Engineer: The target is the energy transducer TonB from Gluconobacter japonicus.

Target sequence: MQDQMDHPLPAPEPLPDDANPSRRGWSRSSWTVYGLACVCLTQVLGGFWYFHHQNDSRANRRASINRALTPAMKYPKNLLLRQVQDRVSLTCQVDPTGHAHGCHITDGHYMEFNQTALVFVEHAIFNPALQNGHPVKDDHYTLHINFRMK

Starting binder sequence: STFEEVLKQDPEQQKFYDEAKSKLSKKNIKALEAALEKKFKKKGGKPLTQNELAAVIIQTLEDDDPKAAAEIMNLLPPSI

Analyst: All structures and binding outcomes here are predicted rather than measured.

Engineer: In the first trial, do binder substitutions Gln59 to Tyr and Pro77 to Met improve affinity over the parent, meaning the best design so far?

Analyst: No, predicted affinity is poorer. In the parent, Gln59 rests against target Leu81 and Pro77 grazes target Met73. The variant cannot be placed reliably, so its contacts offer no explanation.

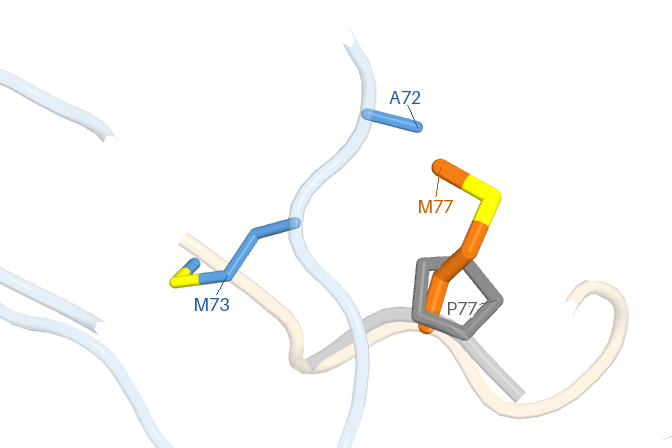
Binder Pro77 to Met beside target Ala72 and Met73, with the old side chain gray, the new one orange and target residues blue. Here and below, any dashes link polar atoms that lie close in one sampled model; the description keeps to bonds found in a majority of the models.

Engineer: Following Glu12 to Trp and Asn51 to Asp, how does the binder compare?

Analyst: It is predicted to bind far worse, with no dependable pose. Glu12 in the parent forms a salt bridge with target Lys150, while Asn51 sits against target Leu80 and Met149. Losing the bridge or placing a charge beside those nonpolar residues could be responsible.

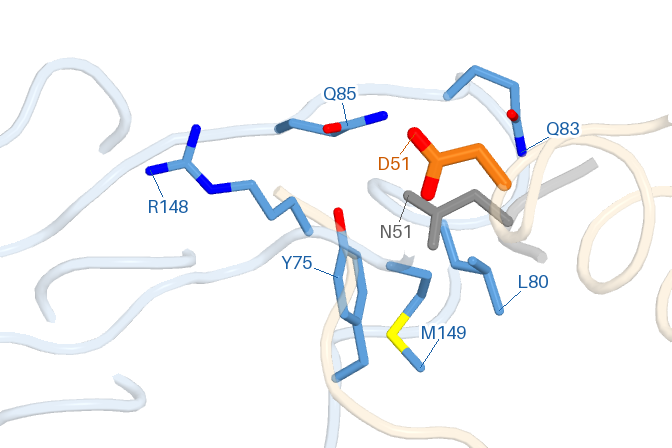
Binder Asn51 to Asp, overlaid on the parent's pose, near target Leu80, Gln83 and Met149.

Engineer: My colleague thinks Glu4 to Ala, Asn51 to Phe and Ala70 to Asp together weaken binding. Is that true?

Analyst: No, predicted binding is stronger, and this becomes the parent. On helix 4, Phe51 gives up asparagine's hydrogen bonds but lies against target Leu80, Gln83, Gln85 and Met149. Positions 4 and 70 make no lasting contact before or after, so burial of the ring is the likeliest cause, though it is not isolated.

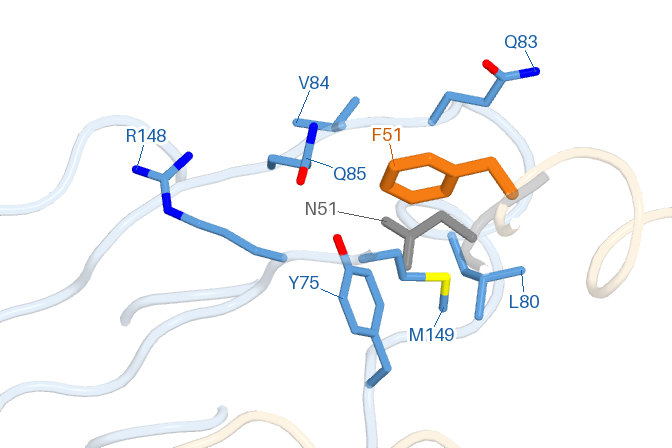
Binder Asn51 to Phe among target Leu80, Gln83, Gln85 and Met149.

Engineer: Do Gln50 to Arg and Ile80 to Ala compromise binding?

Analyst: Yes, they are predicted to. The binder's terminal Ile80 nestles among target Arg67, Met73, Phe120 and Leu143, whereas alanine only brushes the first two. Arg50 also loses glutamine's packing against target Met149. Both changes plausibly leave less surface buried.

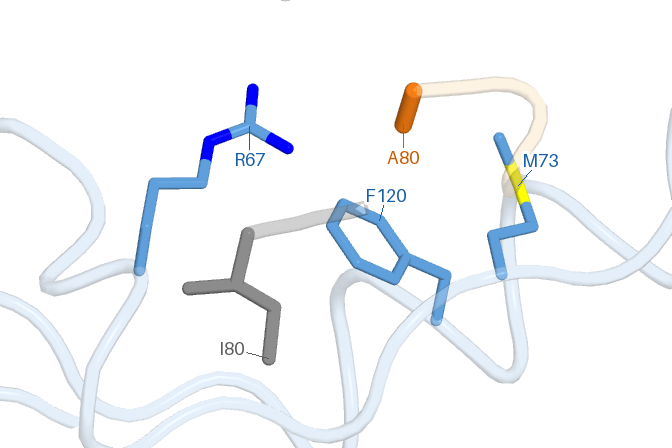
Binder Ile80 to Ala near target Arg67, Met73 and Phe120, with the parent overlaid on the new pose.

Engineer: Is a variant with Asp10 to Asn and Ser79 to Lys going to bind worse?

Analyst: No, about equally in the prediction, so the parent stays. Position 10 loses a salt bridge to target Lys150, while binder Phe51 gains contact with target Tyr75. Position 79 keeps its hydrogen bond to target Asn146, which joins the backbones and so probably depends little on the side chain.

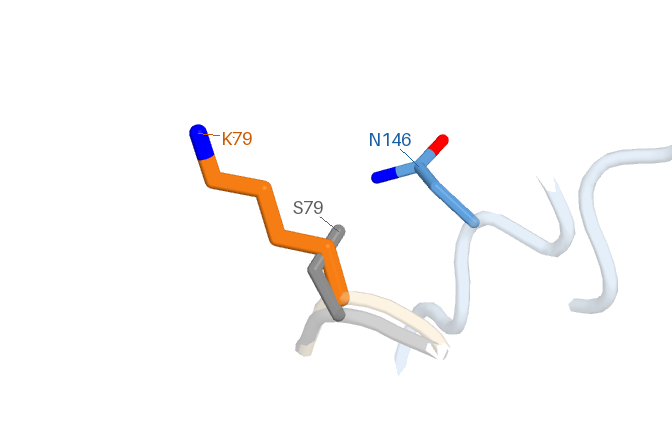
Binder Ser79 to Lys beside target Asn146.

Engineer: Do Gln59 to Trp, Asn74 to Asp and Pro78 to Lys give better affinity?

Analyst: No, computed affinity is far poorer, and the pose is uncertain. The parent's Asn74 hydrogen-bonds to target Lys74, and its Pro78 fits against target Met73, Lys74, Tyr75 and Phe147. Lysine may suit that largely nonpolar patch badly, or tryptophan may crowd target Leu81.

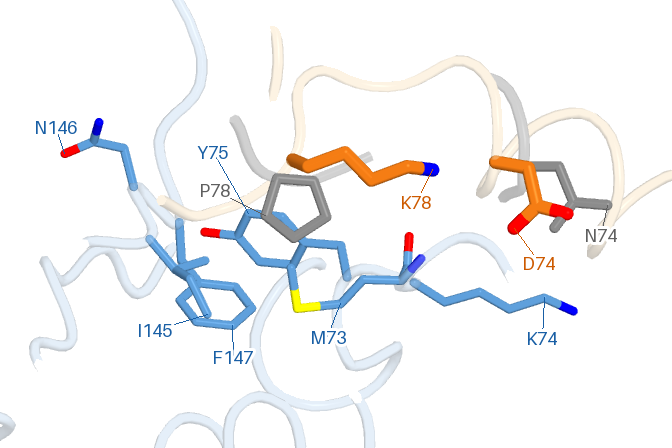
Binder Pro78 to Lys and Asn74 to Asp, overlaid on the parent's pose, near target Met73, Lys74, Tyr75 and Phe147.

Engineer: After Gln59 to Leu and Ala69 to Leu, how does binding compare?

Analyst: It is predicted to be far better, and both are carried forward. Leu59 replaces a polar contact with target Leu81 with a nonpolar one. On helix 5, Leu69 reaches target Lys77, which alanine does not, and binder Asp70 gains a salt bridge to target Lys74. Some packing by binder Met73 and Pro78 is lost, but better hydrophobic matching by either leucine may outweigh that.

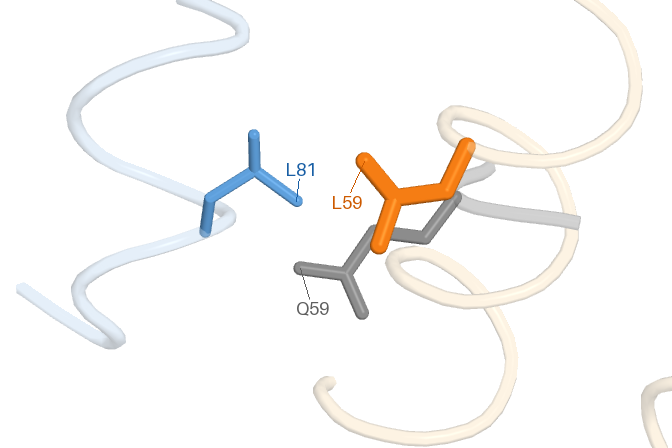
Binder Gln59 to Leu beside target Leu81.

Engineer: My colleague expects poorer binding from Lys42 to Glu with Ile80 to Trp. Do you agree?

Analyst: No, modelled binding is stronger, making this the new parent. Trp80 keeps isoleucine's contacts with target Met73 and Phe120 and the backbone hydrogen bond to target Arg67. It adds packing against target Ile65, Arg67, Leu143 and Ile145. Position 42 has no steady contact either way, so the larger ring covering this hydrophobic patch is the probable explanation.

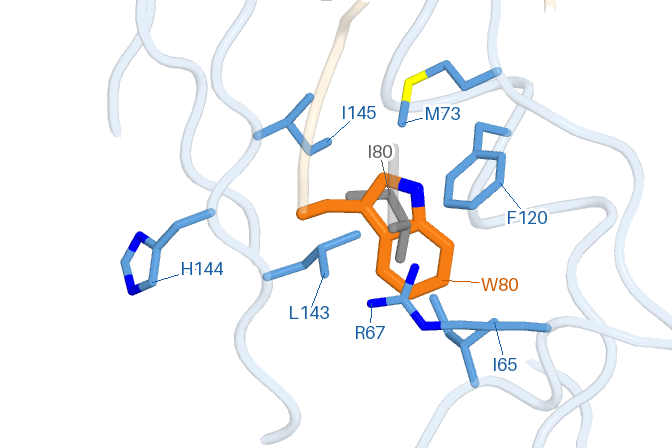
Binder Ile80 to Trp among target Ile65, Arg67, Met73, Phe120, Leu143 and Ile145.

Engineer: Do Ile58 to Val and Ser79 to Met compromise binding?

Analyst: Yes, predicted binding drops. Ile58 lies against target Lys77 and Leu80; the shorter valine keeps the former but trades the latter for target Leu81. Binder Met73 also loses contact with target Lys77. Met79 preserves the backbone bond, which points tentatively to the valine.

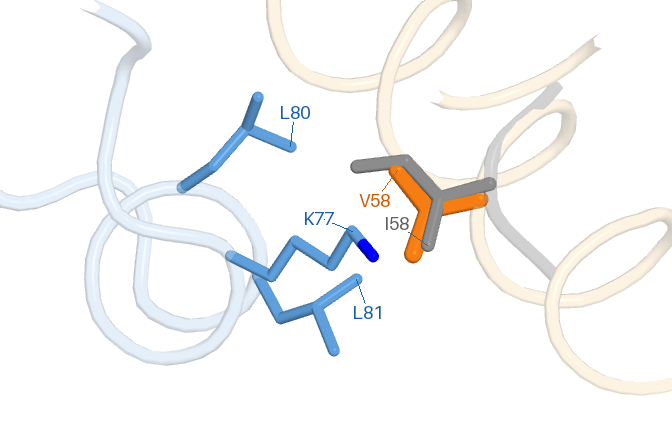
Binder Ile58 to Val near target Lys77, Leu80 and Leu81.

Engineer: Will a variant with Phe51 to Tyr, Leu69 to Lys and Pro77 to Val bind worse?

Analyst: Yes, far worse by prediction. Tyr51 adds hydrogen bonds to the target backbone at Phe147 and Arg148. However, Lys69 loses contact with target Lys77, perhaps through charge repulsion, and Val77 leaves proline's place against target Tyr75, Arg148 and Met149. The new bonds apparently cannot offset the lost packing.

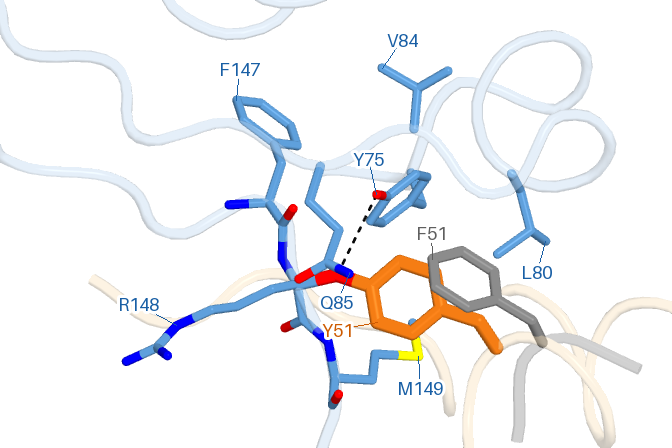
Binder Phe51 to Tyr near target Tyr75, Leu80, Phe147, Arg148 and Met149.

Engineer: Do Ala54 to Val, Ile58 to Thr and Leu76 to Ala improve affinity?

Analyst: No, expected affinity is poorer. Val54 keeps target Leu80 and adds target Met149, but Ala76 loses that methionine. The smaller, polar Thr58 only skims target Lys77 and Leu80. Reduced hydrophobic contact probably outweighs a new salt bridge from binder Glu62 to target Lys77.

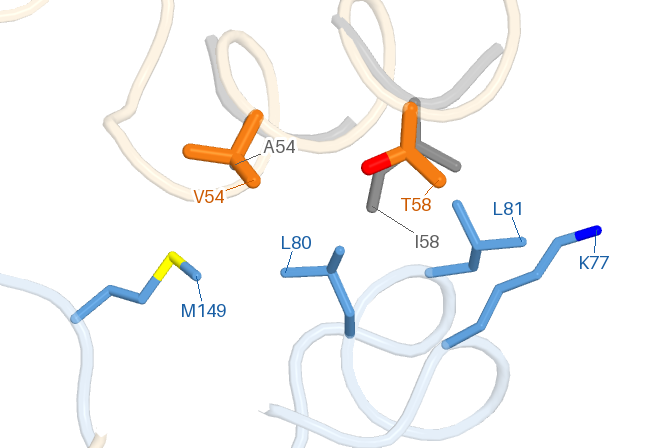
Binder Ile58 to Thr and Ala54 to Val near target Lys77, Leu80, Leu81 and Met149.

Engineer: With Leu59 to Tyr, Met73 to Tyr and Leu76 to Ser, how does the binder fare?

Analyst: It is predicted to bind far worse. Tyr59 still meets target Leu81. But where binder Met73 spans target Lys74, Tyr75 and Lys77, tyrosine retains only the first, and Ser76 lets go of target Met149. Binder Leu69, Asp70 and Asn74 lose contacts too, suggesting that helix 5 sits less snugly.

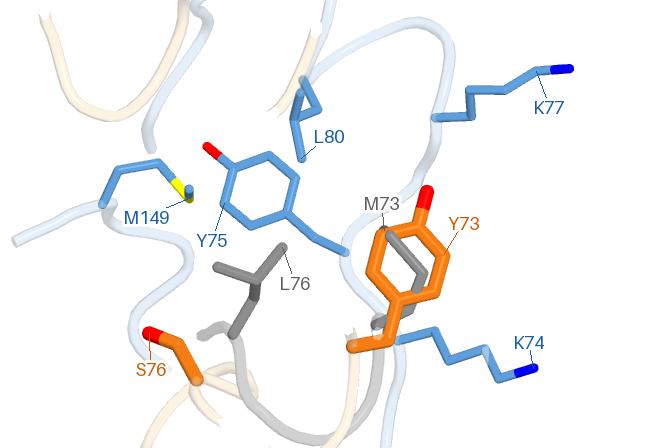
Binder Met73 to Tyr and Leu76 to Ser near target Lys74, Tyr75, Lys77 and Met149.

Engineer: Is my colleague correct that Leu69 to Phe with Met73 to Arg weakens binding?

Analyst: Yes, greatly, according to the prediction, and no trustworthy pose emerges. Both parent residues lean on target Lys77. Arginine would bring positive charge close to it and to target Lys74, and a rigid phenyl ring may fit less well than leucine.

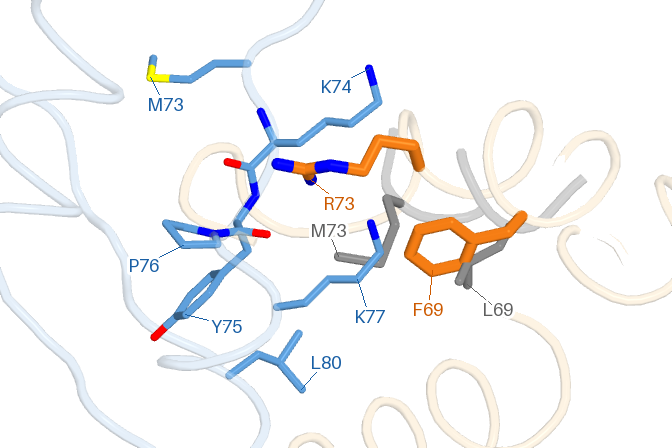
Binder Met73 to Arg and Leu69 to Phe, overlaid on the parent's pose, near target Lys74, Tyr75 and Lys77.

Engineer: Do Leu76 to Arg and Pro77 to Leu compromise binding?

Analyst: Yes, the computed loss is large. Arg76 gives up leucine's contact with target Met149, and Leu77 meets target Ala72 instead of Tyr75, Arg148 and Met149. The binder's tail may need both a nonpolar anchor and proline's constrained backbone to sit as it does in the parent.

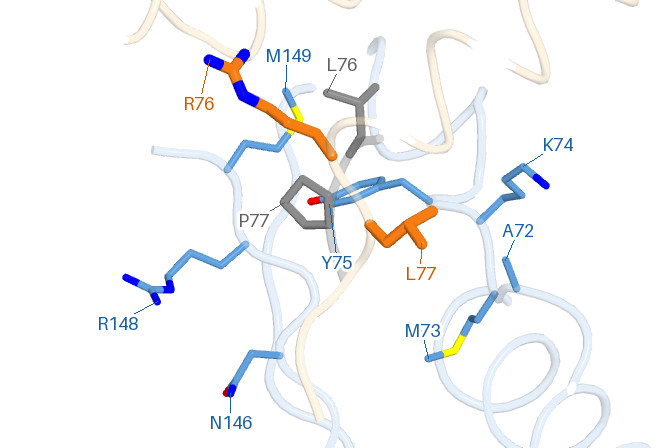
Binder Pro77 to Leu and Leu76 to Arg near target Ala72, Tyr75, Arg148 and Met149.

Engineer: Is the variant with Leu69 to Arg and Asn74 to Lys going to bind worse?

Analyst: Yes, it is predicted to be far worse, and its placement is unreliable. The parent's Leu69 touches target Lys77, and its Asn74 hydrogen-bonds to target Lys74. Each substitution would set a positive charge opposite a lysine, so repulsion is a reasonable inference.

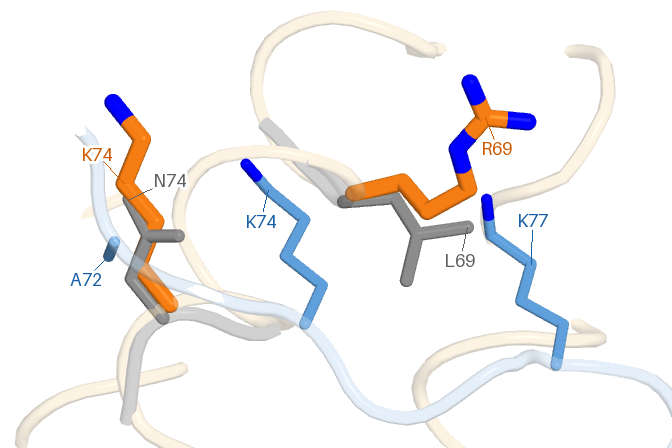
Binder Asn74 to Lys and Leu69 to Arg, overlaid on the parent's pose, near target Lys74 and Lys77.

Engineer: Do Pro77 to Arg and Ser79 to Tyr give better affinity?

Analyst: No, predicted affinity is about equal, and the parent is kept. The pose shifts: Arg77 leaves proline's site and just grazes target Ala72 and Met73, while the backbone bond at position 79 moves from target Asn146 to Lys150. Binder Pro78 loses packing, but Trp80 gains target Lys74 and Tyr75, which may compensate.

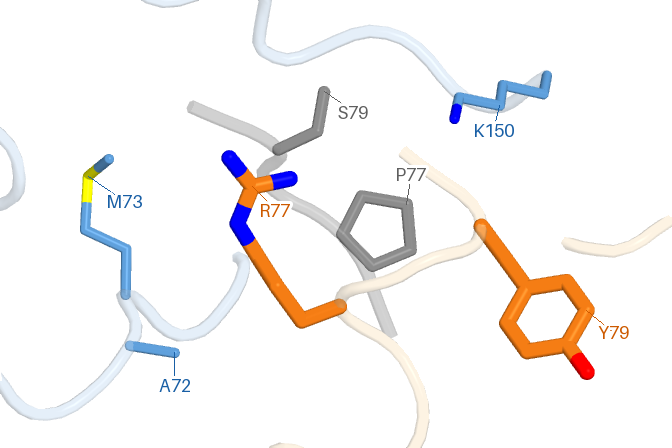
Binder Pro77 to Arg and Ser79 to Tyr near target Ala72, Met73 and Lys150, with the parent overlaid on the new pose.

Engineer: Following Leu69 to Met and Pro77 to Ile, how does binding compare?

Analyst: Modelled binding is far worse. Met69 fails to hold target Lys77, and Ile77 exchanges proline's contacts for target Ala72. Binder Met73 also slips off target Lys74 and Tyr75. Both replacements are nonpolar, so shape seems to matter as well as hydrophobicity.

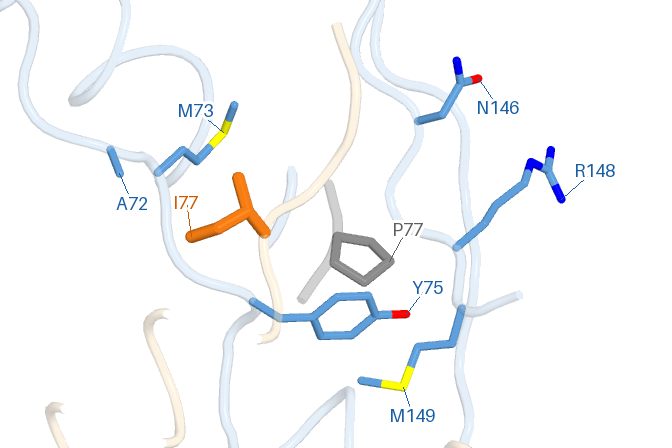
Binder Pro77 to Ile near target Ala72, Tyr75, Arg148 and Met149.

Engineer: My colleague suspects that Ile58 to Phe with Asp70 to Ser binds more poorly. What is your view?

Analyst: The prediction agrees, showing a large loss and no settled pose. Phenylalanine may be too bulky for isoleucine's space against target Lys77 and Leu80, and serine cannot form aspartate's salt bridge to target Lys74. Their effects cannot be separated.

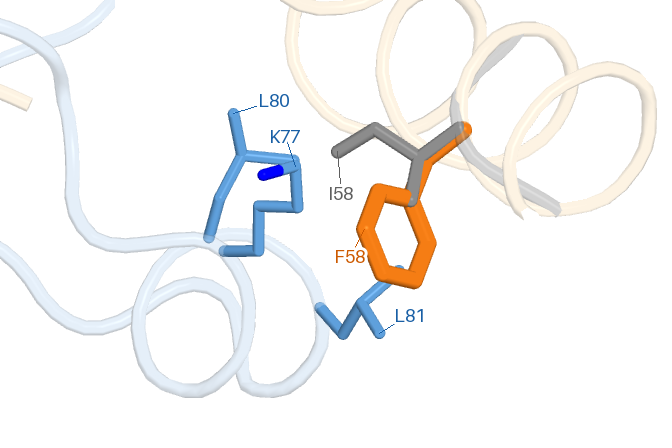
Binder Ile58 to Phe, overlaid on the parent's pose, near target Lys77, Leu80 and Leu81.

Engineer: Which design comes out best overall?

Analyst: The one carrying Glu4 to Ala, Lys42 to Glu, Asn51 to Phe, Gln59 to Leu, Ala69 to Leu, Ala70 to Asp and Ile80 to Trp. It is predicted to bind far better than the start, with a confidently modelled interface.

Final binder sequence: STFAEVLKQDPEQQKFYDEAKSKLSKKNIKALEAALEKKFKEKGGKPLTQFELAAVIILTLEDDDPKALDEIMNLLPPSW

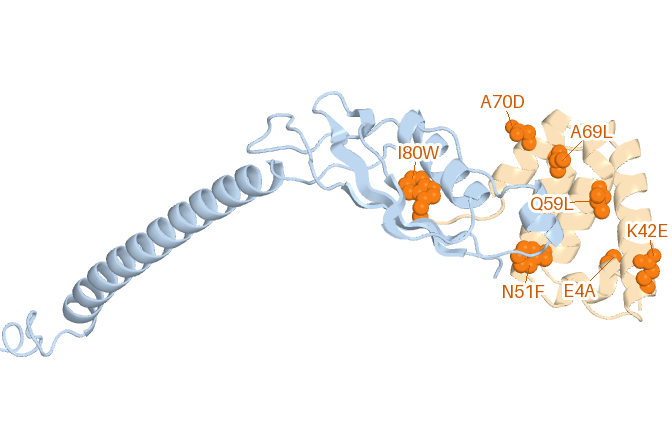
The whole final complex, with the target pale blue, the binder pale orange and side chains that differ from the start as orange spheres.

Engineer: What does this target want from a binder?

Analyst: The predictions favor closely fitted nonpolar side chains. On binder helix 4, that means an aromatic Phe51 against target Tyr75, Leu80 and Met149, with medium-sized aliphatic Ile58 and Leu59 covering target Lys77, Leu80 and Leu81. On helix 5, they favor Leu69 and Met73 along target Lys77, with acidic Asp70 and polar Asn74 facing target Lys74.

In the binder's tail, they favor Leu76 and Pro77 on target Met149, Pro78 on target Phe147, and a large aromatic Trp80 on the patch around target Phe120. Binder position 79 bonds through its backbone and appears more tolerant.

Because the substitutions come in groups, the cautions are inferences. The predictions disfavor positive charge at binder positions 69, 73 and 74, shrinking or enlarging Ile58, aromatic rings at 59, and trimming the side chains at 76 or 80. Variants replacing Pro77 also fare worse, apart from one that holds level in a shifted pose. Extra hydrogen bonds or salt bridges do not appear to repay the loss of well-fitted hydrophobic packing.